# Minibinder design against a bacterial NlpC/P60 domain-containing protein

Target sequence: MNKNCVVKTLVANLYSEPSFKSELVTQALINENLKILETQDNWYKVKQWDNYISWIHKFYTSTKAEDLSNSWSNLDSKIKDVNSMISYANSFLGTPYLWGGKSALGFDCSGFVQTVFKMCGIYLSRDASEQIKNKNLVKIDYNDINSGDLIFFAKDNIIDHVSIYLGNGKIIHSSGSVKVENLEDNKDLYDKLYGVMSTKGLFNERIS

Starting binder sequence: MKAKIKREGNRVTFYLEIGDSRFKFSLKVDDEFADRLQRLYESNPDEFKKFAASVITQQAVLLIQRQ

The two are predicted to dock like this:
Amino acid sequence: MNKNCVVKTLVANLYSEPSFKSELVTQALINENLKILETQDNWYKVKQWDNYISWIHKFYTSTKAEDLSNSWSNLDSKIKDVNSMISYANSFLGTPYLWGGKSALGFDCSGFVQTVFKMCGIYLSRDASEQIKNKNLVKIDYNDINSGDLIFFAKDNIIDHVSIYLGNGKIIHSSGSVKVENLEDNKDLYDKLYGVMSTKGLFNERIS
Amino acid sequence: MKAKIKREGNRVTFYLEIGDSRFKFSLKVDDEFADRLQRLYESNPDEFKKFAASVITQQAVLLIQRQ
């Protein structure tokens, strides 16, 4: 049987194991549809729209048919470009950092990037370490960076942070909160620069 | 950013203007939840705007092809 559930709470935390003591790895929001892969006691192993797999407690879900329906429309016909993406990013300024967070109530670094790009119809992976592997990203030199490109950071070759470049040395990212700062003035972060990825391919592959 | 809510019984519609885009999302909720959303909109519109943005952006994946 094809099994789905829908999130019925404002925010639902999703975990690495079927246990509240395990790591919070991501979140889902009210009325988000989840594909059920496995059931274990009071937990569903679920797959989200970005193919991320994690566990949700049944109390935060519904399988009723009427709860699985909703309606949504984009009221504009314009293709969303880099300037739109940056405008969306700025709308979240001040949102607190939350590990595993992907909502305007709290973002982690890759959840913020994922959300802003999704608003442009561009679907990225959940974690920064998988985002950098997107086949439509092209590695470039830092000196060739443009507004809207992504900068990835690593500690001991483990990618643990991502930011959006705004131009003129500035980035926007979720780090403590969603904020704008001059990258080179943050020496601790700048020293961890791992790779610069052009996002032109992401916007070009989204055909009007 | 502008955000509004419209309630019609057990159906709540979010309207969001963000950047150069306008979004509309409608869902069925129970009366208690609808009341809580309405009170949030009236008492703390800045938090409501952030919440509405989150809800609408999570739903874009399912329906974005309506251009």

All structures described here came from modelling, and the effects on binding were predicted from those modelled interfaces rather than measured.

## The binder's helices and sheet

The first mutant, K50T+S54T, changed helix 2 of the binder. Lys50 and Ser54 had no assignable contacts, because the starting design could not be placed reliably on the target. The result was a predicted loss. The mutant's placement was just as uncertain, so no structural reason could be given.

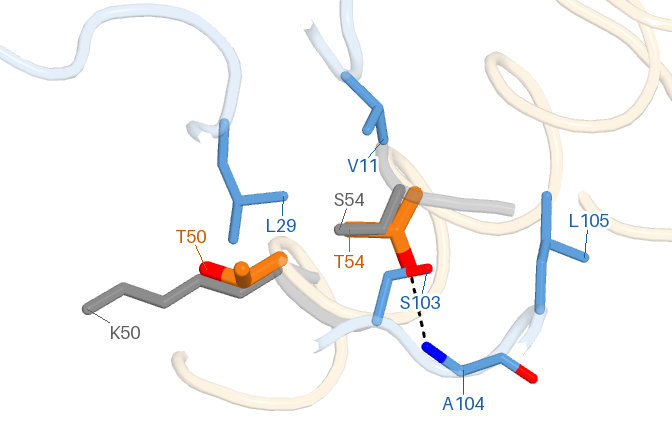
S54T and K50T near target Val11, Leu29, Ser103, Ala104 and Leu105, with the old binder laid onto the new pose, old side chains gray, new ones orange and target residues blue. Only one of the repeated predictions is pictured each time, with dashes for its possible hydrogen bonds; the text goes by what most predictions agree on, which may be fewer bonds.

G19L+S21R+F23W+Q58W enlarged a loop residue, two residues of strand 3 and one of helix 2, none with known partners. It brought a predicted loss against the start, and the added bulk produced no dependable binding mode.

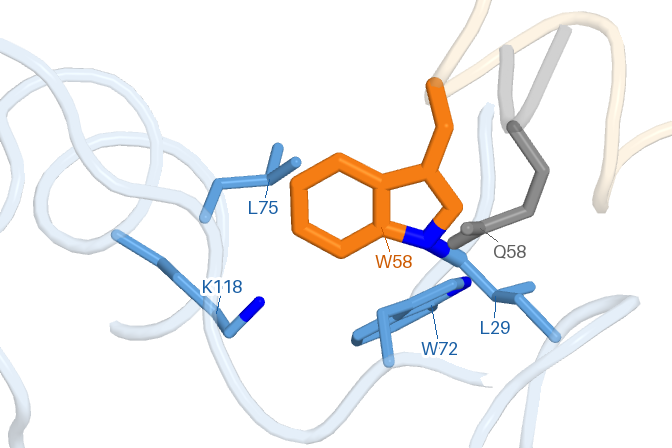
Q58W near target Leu29, Trp72, Leu75 and Lys118, with the old binder laid onto the new pose.

A60V put a branched side chain in the loop after helix 2, where the contacts of Ala60 were likewise unknown. A loss was predicted, which the unresolved pose could not explain.

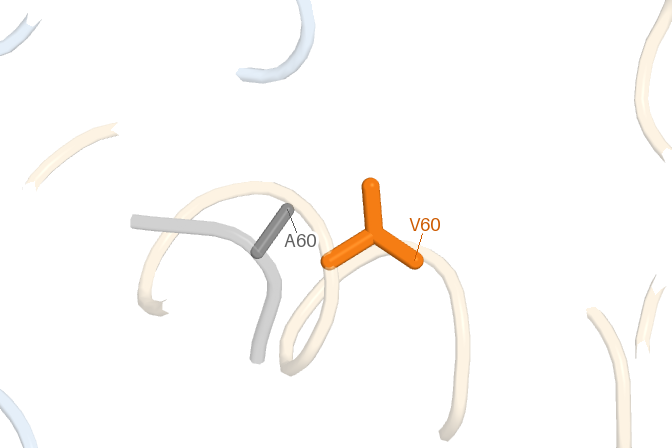
A60V, with the old binder laid onto the new pose and no target residue close enough to draw.

F33Y added a hydroxyl to Phe33 in helix 1, another residue without established partners. This was a predicted loss too. The binder still had no settled position, and the start remained the best design so far.

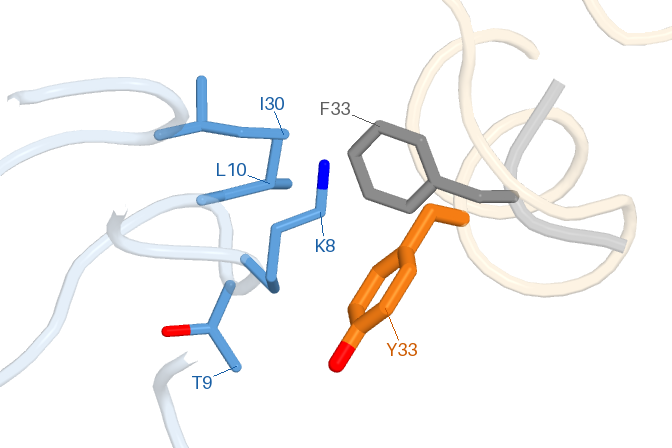
F33Y with target Lys8, Thr9, Leu10 and Ile30.

S21D+F33D+I56L+T57A replaced residues in strand 3, helix 1 and helix 2 of that unplaced design. It gave a large predicted gain and became the best design so far, now with a defined pose. Binder Asp21 hydrogen-bonded to target Ser84 and Tyr88 and lay against the tyrosine. Asp33 touched target Leu10, while Leu56 only grazed target Leu75 and Met119. Ala57 sat against target Thr115 and Met119, and its backbone hydrogen-bonded to target Lys118.

A carboxylate is a good acceptor for serine and tyrosine hydroxyls, and a small residue at 57 may have let helix 2 approach more closely. The replacements came together, however, so none could be credited alone.

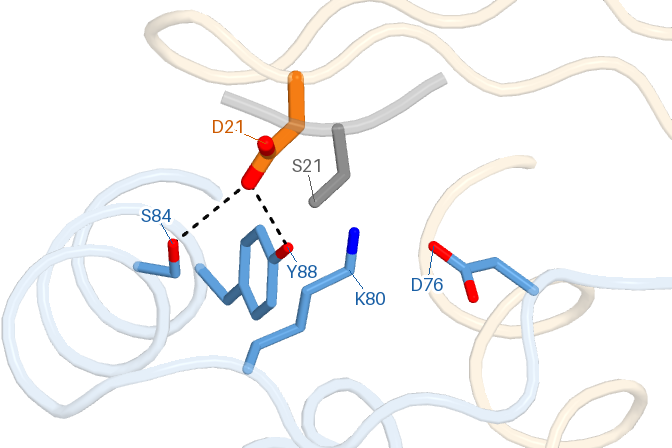
S21D with target Asp76, Lys80, Ser84 and Tyr88.

I5M changed a strand 1 residue that had no lasting contact with the target. The prediction was essentially unchanged, and Ile5 stayed. Methionine also made no lasting contact, suggesting that either hydrophobic side chain served at this position outside the interface.

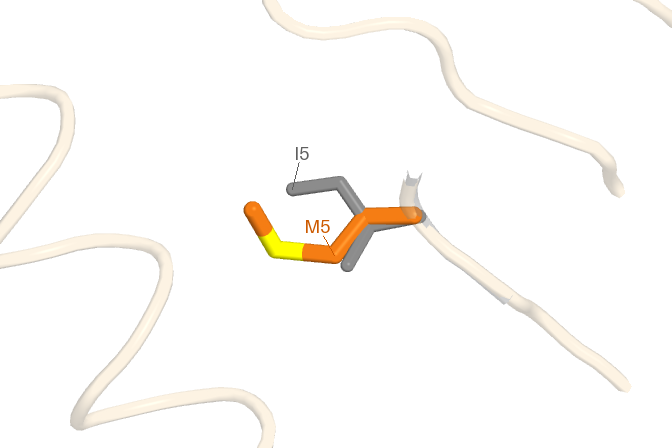
I5M, with no target residue close enough to draw.

## Around target Leu10, Phe92 and Ala104

In F25W+D33E+A53V+V61M, binder Phe25 of strand 3 began without a consistent partner. Asp33 touched target Leu10, Ala53 in helix 2 touched target Phe92, and the loop residue Val61 touched target Trp49 and Lys118. The combination was a predicted loss.

Glu33 reached target Thr9, Leu10 and Ile30 and hydrogen-bonded to the Leu10 backbone, and Val53 added target Met119. But Trp25 found no partner, and Met61 lost those of the valine. Elsewhere, binder Asp21 lost its bond to target Ser84, and binder Leu27 and Leu63 left target Ile30 and Asn74, respectively. The larger side chains may have shifted the binder, adding local contacts at the expense of others.

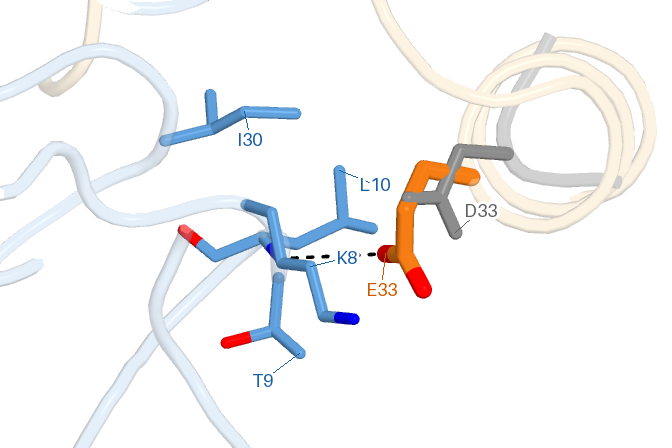
D33E with target Lys8, Thr9, Leu10 and Ile30.

F51L removed an aromatic ring in helix 2 that rested on target Leu10. The outcome was a predicted loss. Leucine only brushed target Leu10, Val11 and Ala104. Binder Gln59 gained a hydrogen bond to the target Ile30 backbone, but binder Leu27 and Lys28 lost their interactions with target Asn31, and binder Arg36 left Leu10. The broad ring probably filled this nonpolar patch better and helped seat the neighbouring parts of the binder.

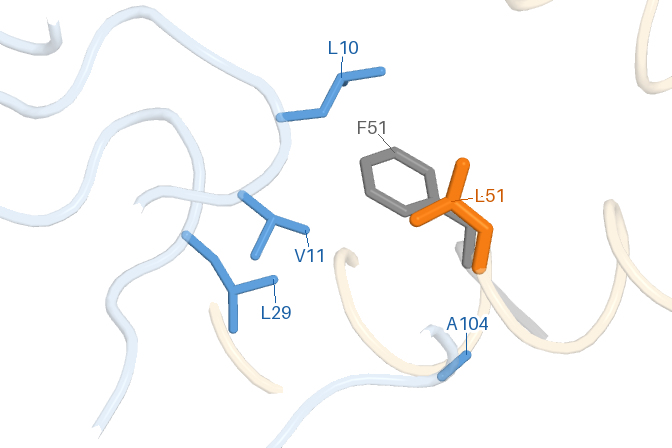
F51L with target Leu10, Val11, Leu29 and Ala104.

P45F+S54T altered helix 2, where Pro45 made no regular target contact and Ser54 touched target Ser103 and hydrogen-bonded to the target Ala104 backbone. A predicted gain followed, and both replacements were carried forward.

Thr54 gave up that hydrogen bond but lay against target Phe92, Ser103 and Ala104, while Phe45 stayed clear of the target. Binder Lys28 gained a bond to the target Glu66 backbone, and binder Leu63 lost target Asn74. Threonine's methyl group may have improved the packing, or removing proline may have altered the helix. S54T had also been in the first, unsuccessful mutant, so its value may have depended on context.

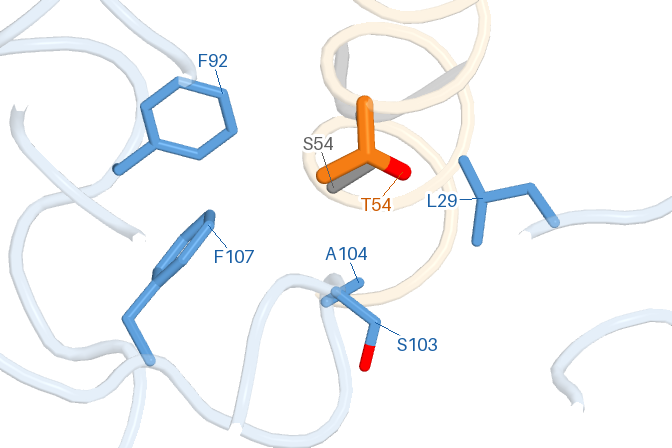
S54T with target Leu29, Phe92, Ser103, Ala104 and Phe107.

## Helix 2 and its flanking contacts

A57M lengthened a residue that sat against target Met119 and bonded through its backbone to target Lys118. The predicted loss was large, and the binder could no longer be placed reliably. There was probably too little room for methionine where the helix met the target, a reading also consistent with the uncertain poses of the earlier Thr57 designs.

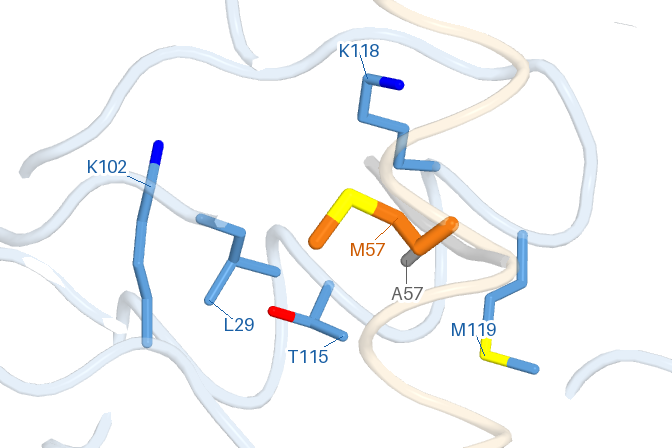
A57M with target Leu29, Lys102, Thr115, Lys118 and Met119.

E47Y replaced a helix 2 glutamate that had no persistent target contact. This produced a predicted gain, making it the best design so far. Tyr47 lay across target Ala104 and Leu105. Binder Gln59 also picked up target Leu75, while the bond from binder Lys28 to target Glu66 disappeared. The ring likely covered a nonpolar surface that a charged side chain could not use well.

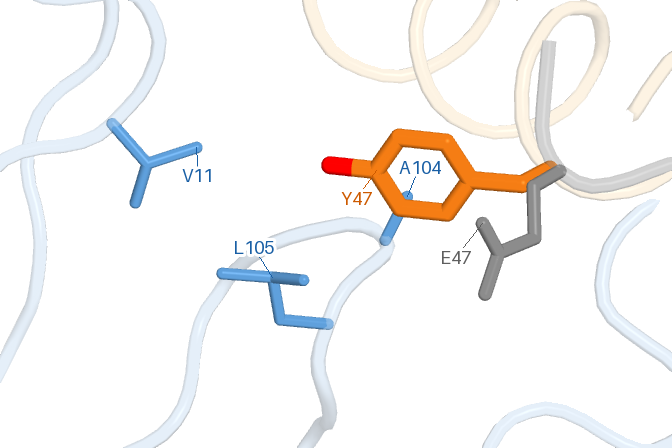
E47Y with target Val11, Ala104 and Leu105.

K24Y+Y47E changed Lys24 in strand 3, which lightly touched target Leu75, and took away the tyrosine covering target Ala104 and Leu105. It was a large predicted loss. Tyr24 met target Asn74, and Glu47 merely skimmed the tyrosine's former partners. Binder Thr54 gained target Phe107, but binder Asp21 no longer rested against target Tyr88, and binder Leu27 and Lys28 lost target Asn31. Undoing the previous gain probably accounted for part of the loss, though Tyr24 may also have disturbed the strand.

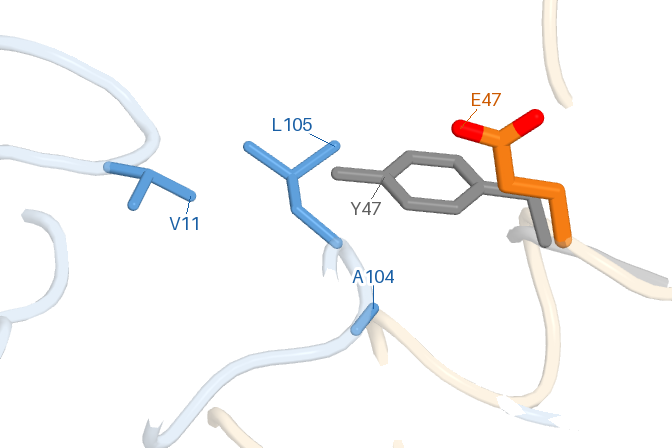
Y47E with target Val11, Ala104 and Leu105.

T54V+Q58L made two helix 2 positions nonpolar. Thr54 had touched target Phe92 and Ser103. Gln58 had lain against target Leu29, Glu32 and Trp72, hydrogen-bonding to the target Ile30 backbone and, through its own backbone, to target Lys118. A large loss was predicted.

Val54 added target Leu29 and Phe107, but binder Leu56 left target Leu75. Leu58 kept the glutamine's packing partners without its hydrogen bonds. Leucine cannot replace an amide's bond to a backbone group, which may have been the main cost, although the valine's share was not isolated.

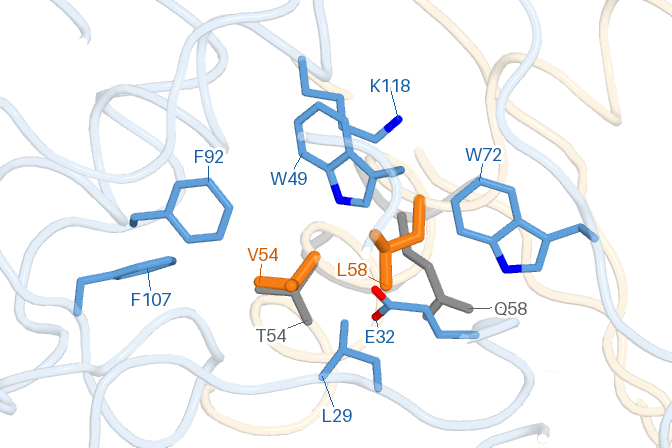
T54V and Q58L with target Leu29, Glu32, Trp49, Trp72, Phe92, Phe107 and Lys118.

## The Leu10 patch and the Gln58 site

D33A trimmed the helix 1 aspartate that touched target Leu10. There was no clear predicted change, and Asp33 was retained. Alanine made only glancing contact with target Lys8, Leu10 and Ile30. Binder Asp30 gained a salt bridge to target Lys8, while binder Leu27 lost target Ile30 and Asn31 and binder Arg36 lost Leu10. These shifts may have cancelled out, and the carboxylate at 33 appeared dispensable.

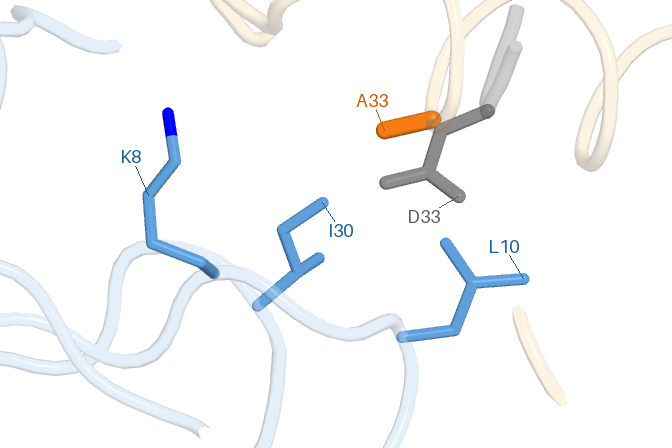
D33A with target Lys8, Leu10 and Ile30.

M1N+F23Y+L27M+Q58T changed widely spaced contacts. Binder Met1 had touched target Ser91; in strand 3, Phe23 had rested on target Lys80 and Tyr88, and Leu27 on target Ile30 and Asn31. Gln58 had its packing and hydrogen bonds around target Ile30 and Lys118. The mutant showed a large predicted loss and had no trustworthy pose. Threonine may have been too short to stand in for glutamine, but any of the replacements could have contributed.

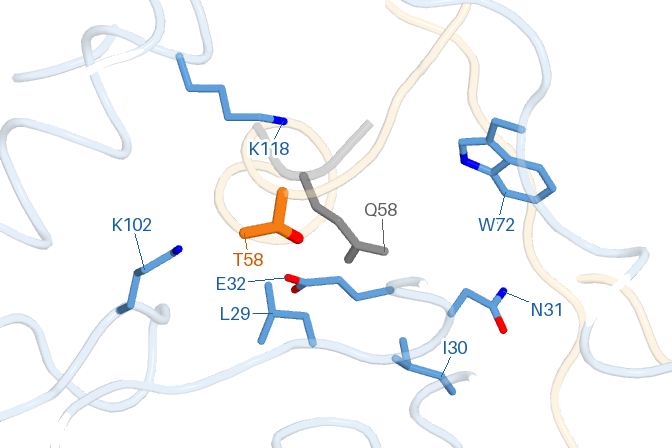
Q58T with target Leu29, Ile30, Asn31, Glu32, Trp72, Lys102 and Lys118.

I18L+F51Q altered Ile18 in strand 2, which lay against target Ser87 and Tyr88, and the Phe51 ring on target Leu10. This also gave a large predicted loss, with the pose left uncertain. A polar amide probably suited the Leu10 patch poorly, in keeping with the earlier cost of removing the ring, though the reshaped side chain at 18 could have mattered too.

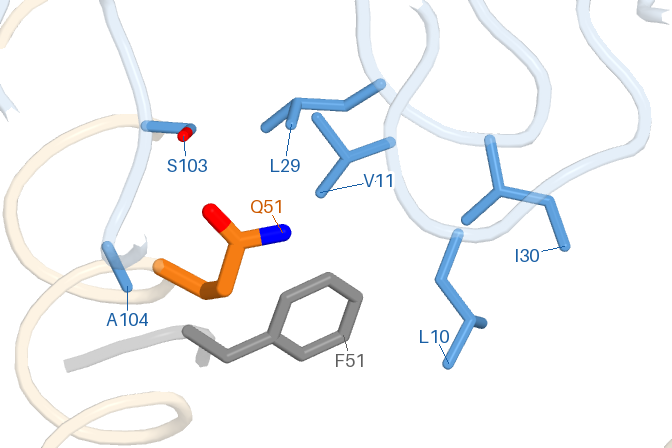
F51Q with target Leu10, Val11, Leu29, Ile30, Ser103 and Ala104, the mutant laid onto the earlier design's pose.

Q58P+A60L replaced Gln58, with its contacts around target Ile30 and Trp72, and the loop residue Ala60. Both had backbone hydrogen bonds to target Lys118. The result was a large predicted loss, and no reliable placement remained. Proline lacks the side-chain amide and can distort a helix, while leucine may have crowded the loop. The two effects could not be separated.

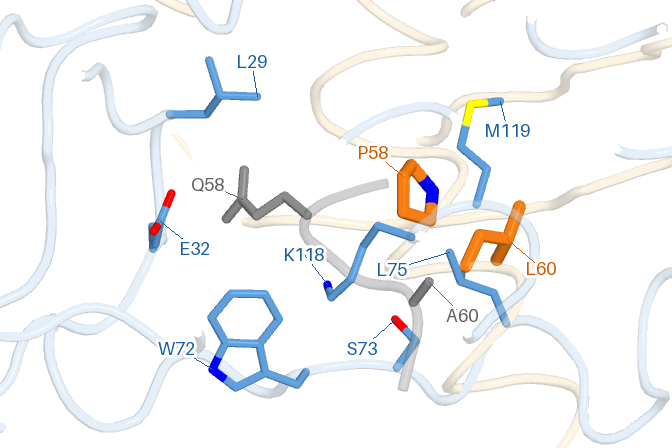
Q58P and A60L with target Leu29, Glu32, Trp72, Ser73, Leu75, Lys118 and Met119, the mutant laid onto the earlier design's pose.

## The whole interface

The best design overall carried S21D+F33D+P45F+E47Y+S54T+I56L+T57A. It had a confidently modelled interface and was a large predicted gain over the start.

Final binder sequence: MKAKIKREGNRVTFYLEIGDDRFKFSLKVDDEDADRLQRLYESNFDYFKKFAATVLAQQAVLLIQRQ

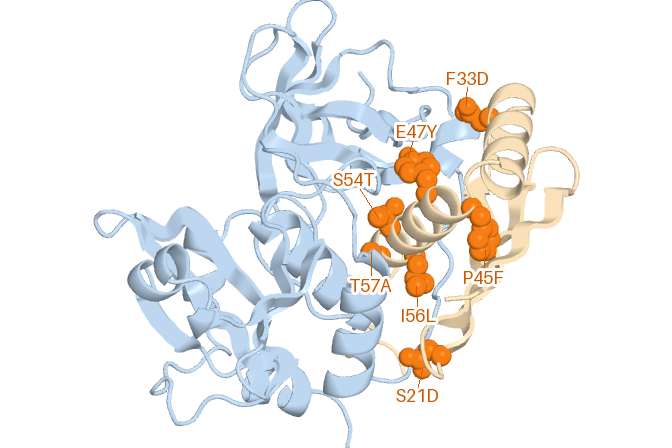
The final complex, with the target pale blue, the binder pale orange and the side chains that differ from the start shown as orange spheres.

The predictions favored a binder with helix 2 close against the target. The clearest preferences, each tested by a single replacement, were aromatic rings at binder position 47, over target Ala104 and Leu105, and at 51, against target Leu10, and a small residue at 57, beside target Lys118 and Met119.

Evidence from combined replacements favored threonine at 54, near target Phe92, and glutamine at 58, where it could both pack and hydrogen-bond to the target Ile30 backbone. It also favored aspartate at 21, which in the final model bonded to target Ser84 and Tyr88 and formed a salt bridge with target Lys80. Nonpolar binder residues Ile18 and Phe23 supported the Tyr88 site, and Leu27 lay against target Ile30 and Asn31. Binder positions 5 and 33 tolerated methionine and alanine, respectively.

The predictions argued against bulk at 57, removing the ring at 47 or 51, and giving up Gln58, although that residue was never changed alone. Extra nonpolar contact was not enough when it came at the expense of existing hydrogen bonds.